Editing a minibinder against the E3 ubiquitin ligase complex SCF subunit sconC

Target sequence: MSGQVTLQSSDQVNITVERAVAERSMLIKNLLEDLGESEEPVPIPNVNESVLKKVIEWCTHHKNDPQTTGEEDDNRRRTTEIDEWDQKFMQVDQEMLFEIILAANYLDIKALLDVGCKTVANMIKGKSPEEIRKTFNIQNDFTPEEEDQIRRENEWAEDR

Starting binder, the first template: MSTKRLRQILIRNLYRFVKRTPDRDSDDFTDDIIDFLKRILKRFRDDEREIEELYRERRRERNQ

Backbone model:
Amino acid sequence: MSGQVTLQSSDQVNITVERAVAERSMLIKNLLEDLGESEEPVPIPNVNESVLKKVIEWCTHHKNDPQTTGEEDDNRRRTTEIDEWDQKFMQVDQEMLFEIILAANYLDIKALLDVGCKTVANMIKGKSPEEIRKTFNIQNDFTPEEEDQIRRENEWAEDR
Amino acid sequence: MSTKRLRQILIRNLYRFVKRTPDRDSDDFTDDIIDFLKRILKRFRDDEREIEELYRERRRERNQ
């Protein structure tokens, strides 16, 4: 069996995949290139079995896509179009959608992250603030005090 | 930080950003949302860099 990698979810489930699938993650690709092949499972913290299986599903479908890098991807834009397979893949509940986004971000899977962000943007486009609150289960507009708290909690996010 | 907390931070900041944007039906808005999300998510990853280095170190120790 050439080129297999075992990944371990945060809840300790091992999943063995082709190396080409795992290397859709630049994090994993760089680790394997730096440390060489091993039978040791690669632990993936903060990604439980159900989310990891979704990520692997995406990576399996896209295993032969051209590789991307973070810097070149910053210039890759501008369609909000998502291909038909990816649209179906993202037909998940909102909790799973954001878990996939967070996992793609952590694992450095740029194309999956891009599809996730486009999906969220499409959910919001053309909606009123009330409709957006219902979409994301935000019960009330934030008070000025809550706005200040959110800004303070995430000050670095707004300056960058 | 837990993924539940990170999700809450992301959603709350996204809603704040959207509330401040008057034209939410344009293609520019959609691009702005994508850029905003990626900017926040990049900072989450930068904060976790220390964990990545610890994982690499643990792997090397296990291989010895």

All structures and binding effects described here are computed predictions, not measurements.

1. Estimate whether R to M at position 24 and R to V at position 59 improve, impair or maintain binding. They likely impair it. In the binder's loop, M24 keeps a backbone hydrogen bond to target G126 but loses the bond to K127 and the contact with P129. In helix 2, V59 is apparently too short to replace arginine against target L35, G36 and S38.

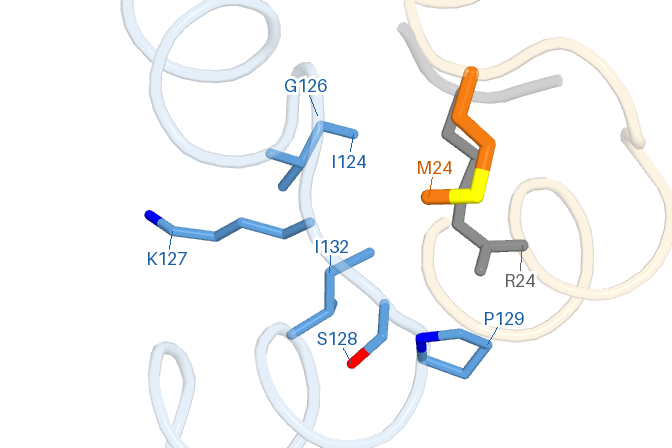
R to M at position 24 near target G126, K127 and P129, with the old side chain gray, the new one orange and the target blue. Only one of the repeated predictions is pictured each time, with dashes for its possible hydrogen bonds; the text goes by what most predictions agree on, which may be fewer bonds.

2. True or false: S to H at position 26 and I to W at position 34 boost predicted affinity. False; it goes down. Loop residue H26 has no lasting contact, while W34 in helix 2 adds target D114 to its neighbors C117 and K118. Elsewhere, binder Y15 loses its hydrogen bonds to target R133 and D141, which may outweigh the extra surface covered.

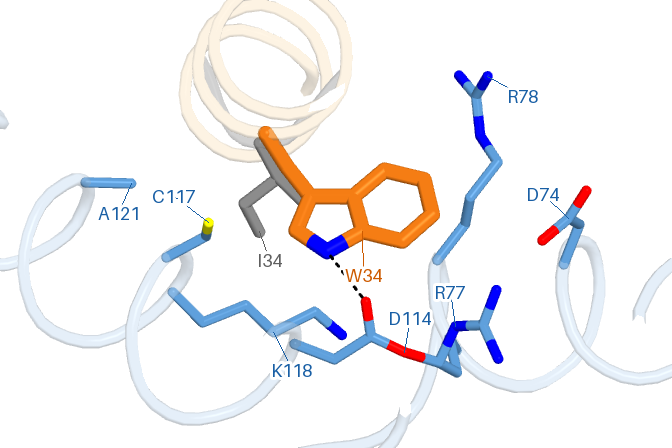
I to W at position 34, with target D114, C117 and K118.

3. Is combining R to Y at position 7, D to L at position 25, L to F at position 37 and R to W at position 43 an upgrade? No, it is a large predicted downgrade. The variant cannot be placed reliably on the target. In the template, binder R7 meets target E95 and F98, D25 meets G126, L37 meets C117 and V120, and R43 meets W156. The added bulk may not fit, but no single edit can be blamed.

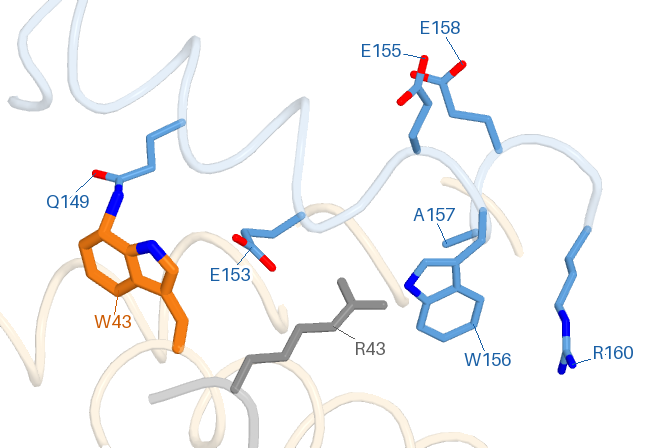
R to W at position 43, with target E153, W156 and R160.

4. If the binder carried I to R at position 33 and F to I at position 44, would binding get stronger? No, it is predicted to weaken sharply. The binder shifts, and both helix 2 sites change partners: R33 moves from target A121 to I124, while I44 loses L102 and only grazes N105. A charge in a nonpolar patch and the loss of an aromatic ring are both plausible costs.

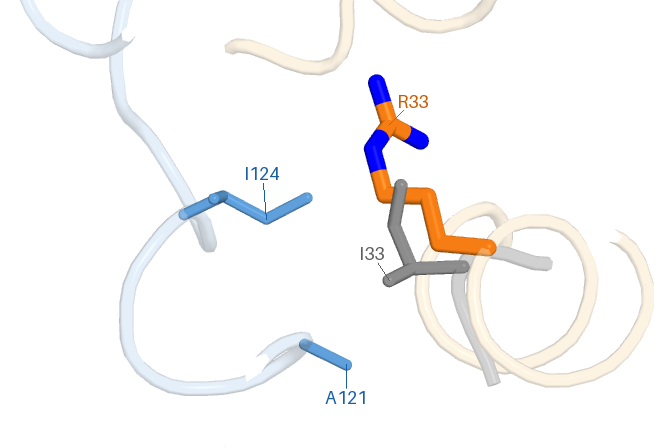
I to R at position 33, with target A121 and I124.

5. What happens to binding with L to G at position 37 and L to E at position 41? It probably deteriorates severely. No dependable binding arrangement emerges. In the template, these helix 2 leucines cover target C117, V120, I101 and N105. Glycine presumably leaves a gap, and glutamate brings charge to a largely nonpolar surface.

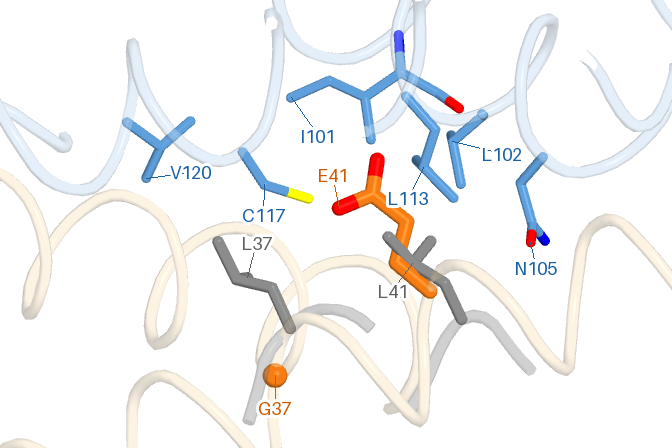
L to E at position 41 and L to G at position 37, laid onto the template's pose beside target I101, N105, C117 and V120.

6. Estimate how binding responds to V to W at position 18, F to Y at position 44, R to V at position 60 and N to K at position 63. It is likely impaired. W18 in helix 1 spreads from target I132 onto K127, S128 and P129. However, Y44 loses target L102, as I44 did, suggesting that phenylalanine suits this spot. Binder positions 60 and 63 have no stable contact before or after.

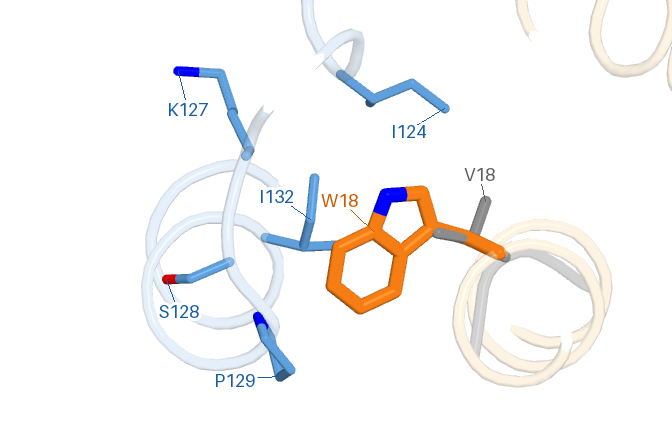
V to W at position 18, with target K127, S128, P129 and I132.

7. True or false: N to D at position 13, S to V at position 26, I to F at position 33 and R to K at position 43 raise predicted affinity. False; it falls. Binder F33 extends from target A121 to V120 and I124, and V26 settles against K125. Binder D13 and K43 hold no target partner, and L14 loses target I124, perhaps displaced by the new ring.

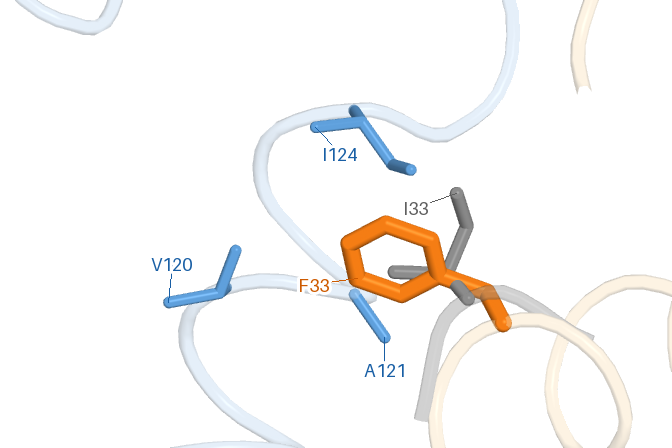
I to F at position 33, with target V120, A121 and I124.

8. Is L to M at position 37 with R to G at position 43 an upgrade? Yes, a predicted upgrade, and this variant becomes the template. In helix 2, M37 keeps leucine's contacts with target C117 and V120, while G43 nearly lets go of W156. Binder K19 gains target P129. Flexible methionine may fit the nonpolar patch better, but the contacts do not clearly explain the gain or separate the edits.

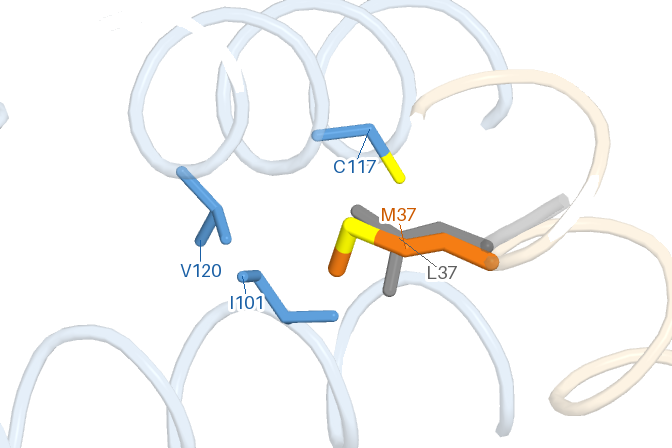
L to M at position 37, with target I101, C117 and V120.

9. With L to M at position 10, N to S at position 13, R to L at position 24 and R to E at position 45, would binding get stronger? No, it is expected to weaken greatly. Binder M10 still meets target F98, but S13 loses a hydrogen bond to N154, L24 gives up K127 and P129, and E45 leaves N105. The cost could be spread over both helices and the loop.

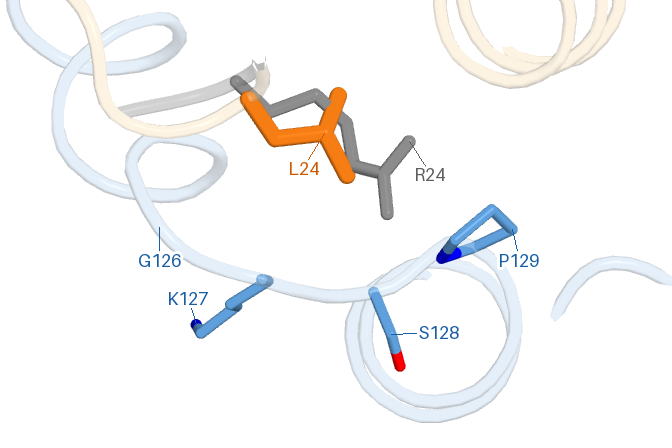
R to L at position 24, with target G126, K127 and P129.

10. What happens to binding with K to R at position 38 and L to V at position 41? It probably deteriorates badly. Binder K38 forms a salt bridge with target D114, whereas R38 sits near the like charge of target R77. Binder V41 keeps the backbone hydrogen bond to target N105 but trades I101 for L113. Even these conservative edits in helix 2 seem to spoil both charge pairing and fit.

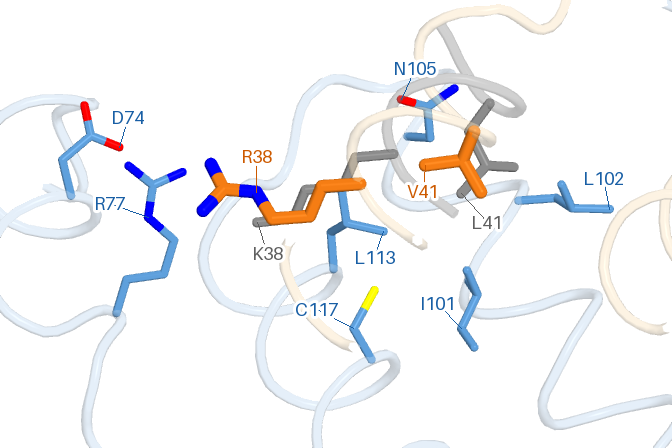
L to V at position 41 and K to R at position 38, with target R77, I101, N105 and L113.

11. Estimate the effect on binding of R to K at position 7, N to S at position 13, R to M at position 24 and R to V at position 59. They likely impair it. In helix 1, K7 forms a salt bridge with target E95, and S13 keeps the hydrogen bond to N154. Yet binder M24 retains only a contact with target S128, and V59 loses arginine's hydrogen bonds to the L35 and G36 backbone. This pair also appears in variant 1, making it the likelier cost.

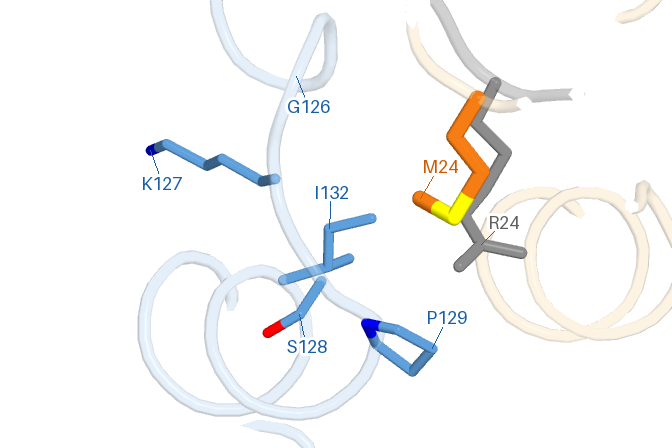
R to M at position 24, with target G126, K127, S128 and P129.

12. True or false: Y to R at position 15, R to M at position 24, I to E at position 51 and E to N at position 52 boost predicted affinity. False; it drops. In helix 1, R15 gives up target I138, F142 and D141 and lies near the positive R133. Binder M24 disengages, N52 leaves target L31, and E51 abandons L27, I44, P45 and Y106. Charged side chains seem poor replacements on these largely nonpolar surfaces.

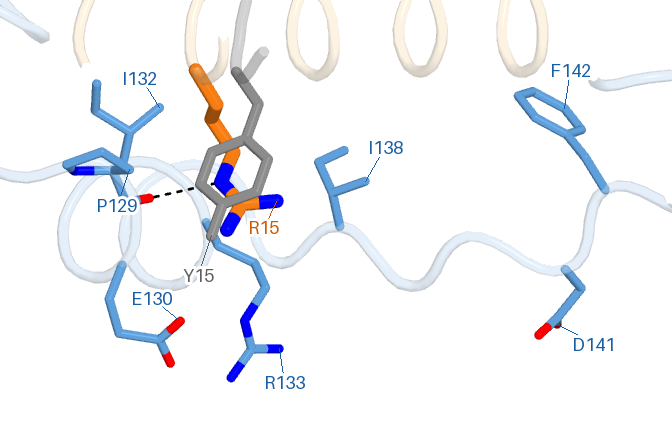
Y to R at position 15, with target R133, I138, D141 and F142.

13. Is the set of T to V at position 3, S to N at position 26, L to M at position 41 and D to Y at position 47 an upgrade? No, it is a predicted downgrade. Binder M41 keeps target I101 and N105 and adds L102 and L113, while Y47 reaches W156. But V3 in helix 1 lacks the hydroxyl that bonded to target E99, N26 has no partner, and the binder's loop loses its links to target K125 and G126. These polar losses may outweigh the added packing.

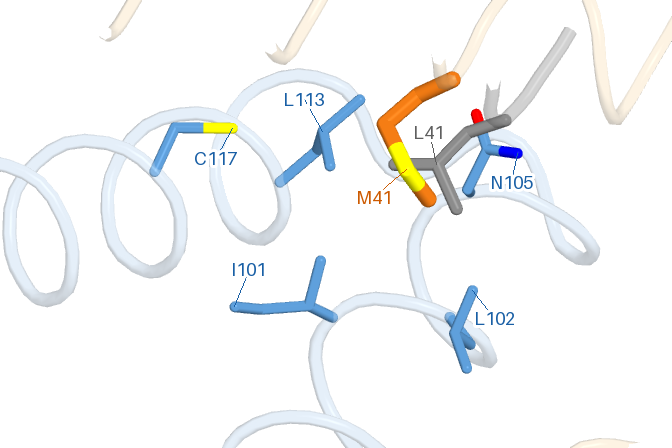
L to M at position 41, with target I101, L102, N105 and L113.

14. If the binder carried Y to K at position 15 and S to E at position 26, would binding get stronger? No, it is predicted to be much weaker. Loop residue E26 rests against target K125. Binder K15 touches only target I132 and R133, losing the ring's contacts with P129, I138 and F142 and the hydrogen bonds to R133 and D141. As with arginine, a positive chain appears ill suited here.

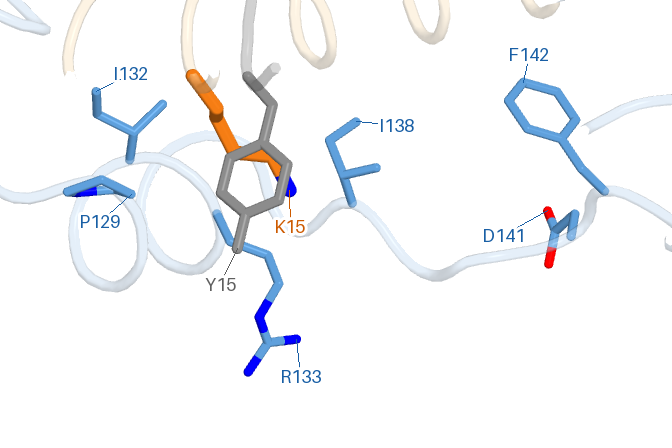
Y to K at position 15, with target I132, R133, I138 and F142.

15. What happens to binding with T to K at position 3, R to H at position 24, S to E at position 26 and D to W at position 27? It probably deteriorates steeply. Binder K3 hydrogen-bonds to the backbone of target N46 instead of to E99. In the loop, E26 touches target K125, but H24 and W27 detach, and the salt bridge from position 27 to K125 disappears. Loosening the loop may account for much of the decline.

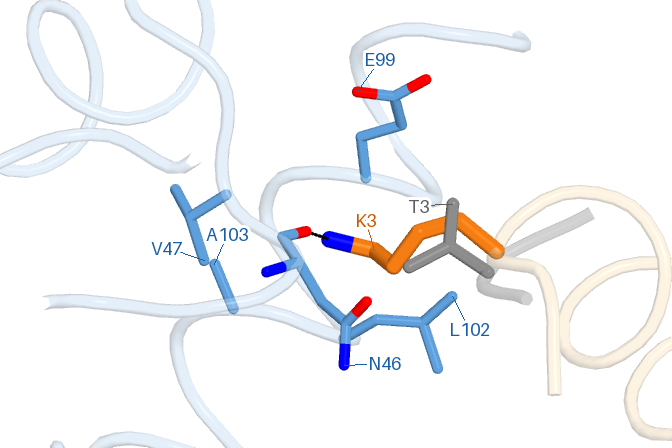
T to K at position 3, with target N46 and E99.

16. Estimate whether L to I at position 41 and R to N at position 56 improve, impair or maintain binding. They likely impair it heavily. Like valine, binder I41 keeps target N105 but exchanges I101 for L113, and N56, farther along helix 2, loses target L35. Branching next to the backbone may keep position 41 from reaching I101, which leucine and methionine both contact.

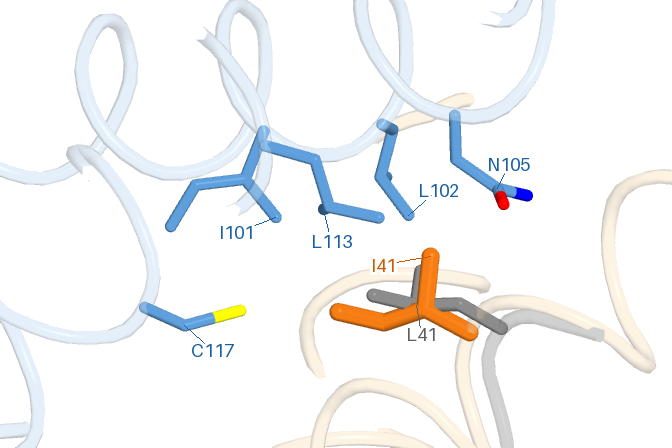
L to I at position 41, with target I101, N105 and L113.

17. True or false: N to L at position 13 and L to Y at position 14 raise predicted affinity. False; it falls a long way. Binder L13 cannot hydrogen-bond to target N154 as asparagine does, and Y14 moves from the edge of F98 and V120 to R133 and I138. The binder shifts, with R7 leaving target E95 and F98 for D141. Tyrosine may be too large for this face of helix 1.

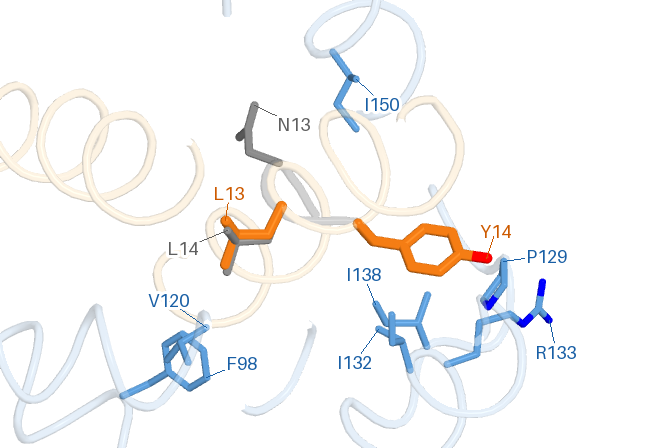
L to Y at position 14 and N to L at position 13, with target F98, V120, R133 and I138.

18. Is combining I to K at position 11, D to P at position 31, R to H at position 45 and E to K at position 48 an upgrade? Yes, a predicted upgrade, and all four edits are kept. In helix 1, K11 loses target I138 but still lies along F98 and F136, adding a hydrogen bond to Q94 and a salt bridge with E95. Lysine's long stem and charged tip seem to suit this mixed surface. In helix 2, P31 rests against target R78 and T80, and K48 keeps Y106 while adding L27 and a hydrogen bond to the N105 backbone. Binder H45 has no partner, but removes a positive charge near target K110. No edit can be credited alone.

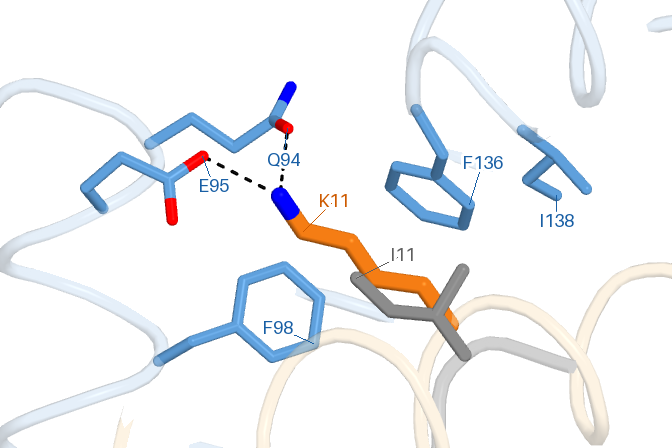
I to K at position 11, with target Q94, E95, F98 and F136.

The best design overall is variant 18, which also carries both edits from variant 8: MSTKRLRQILKRNLYRFVKRTPDRDSDDFTPDIIDFMKRILKGFHDDKREIEELYRERRRERNQ

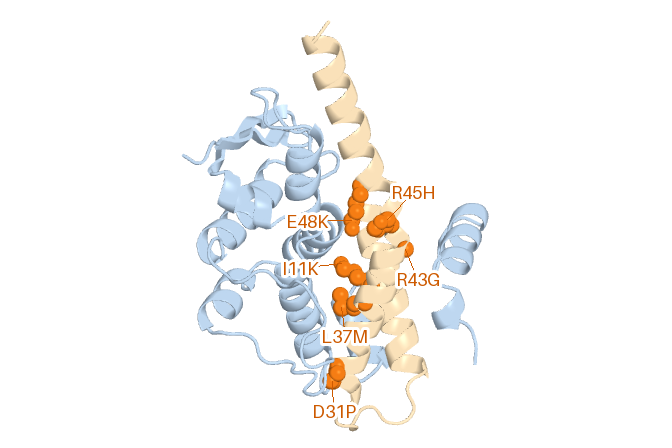
The final complex, with the target pale blue, the binder pale orange and side chains that differ from the start as orange spheres.

The predictions favor a nonpolar core of well-fitted side chains, though every edit was tested alongside others. In binder helix 1, that means L10 and L14 against target F98, and an aromatic Y15 among P129, R133 and I138. In helix 2, it means I33, I34 and M37 over target C117, V120 and A121, L41 reaching I101, F44 against L102, and I51 and Y55 along the surface around L27, L31, P43 and P45.

Around this core, the favored design offers polar partners: binder T3, R7 and K11 for target Q94, E95 and E99, K38 for D114, and K48 and R59 for the target backbone. Binder R24 is worth keeping against target P129, although its backbone bonds appear dispensable, as do the contacts of arginines 43 and 45.

The predictions argue against charge at binder positions 15, 33, 41 and 51, valine or isoleucine at 41, glycine at 37, and larger rings at 14, 33 or 34. Touching more of the target is not enough when established contacts are lost in exchange.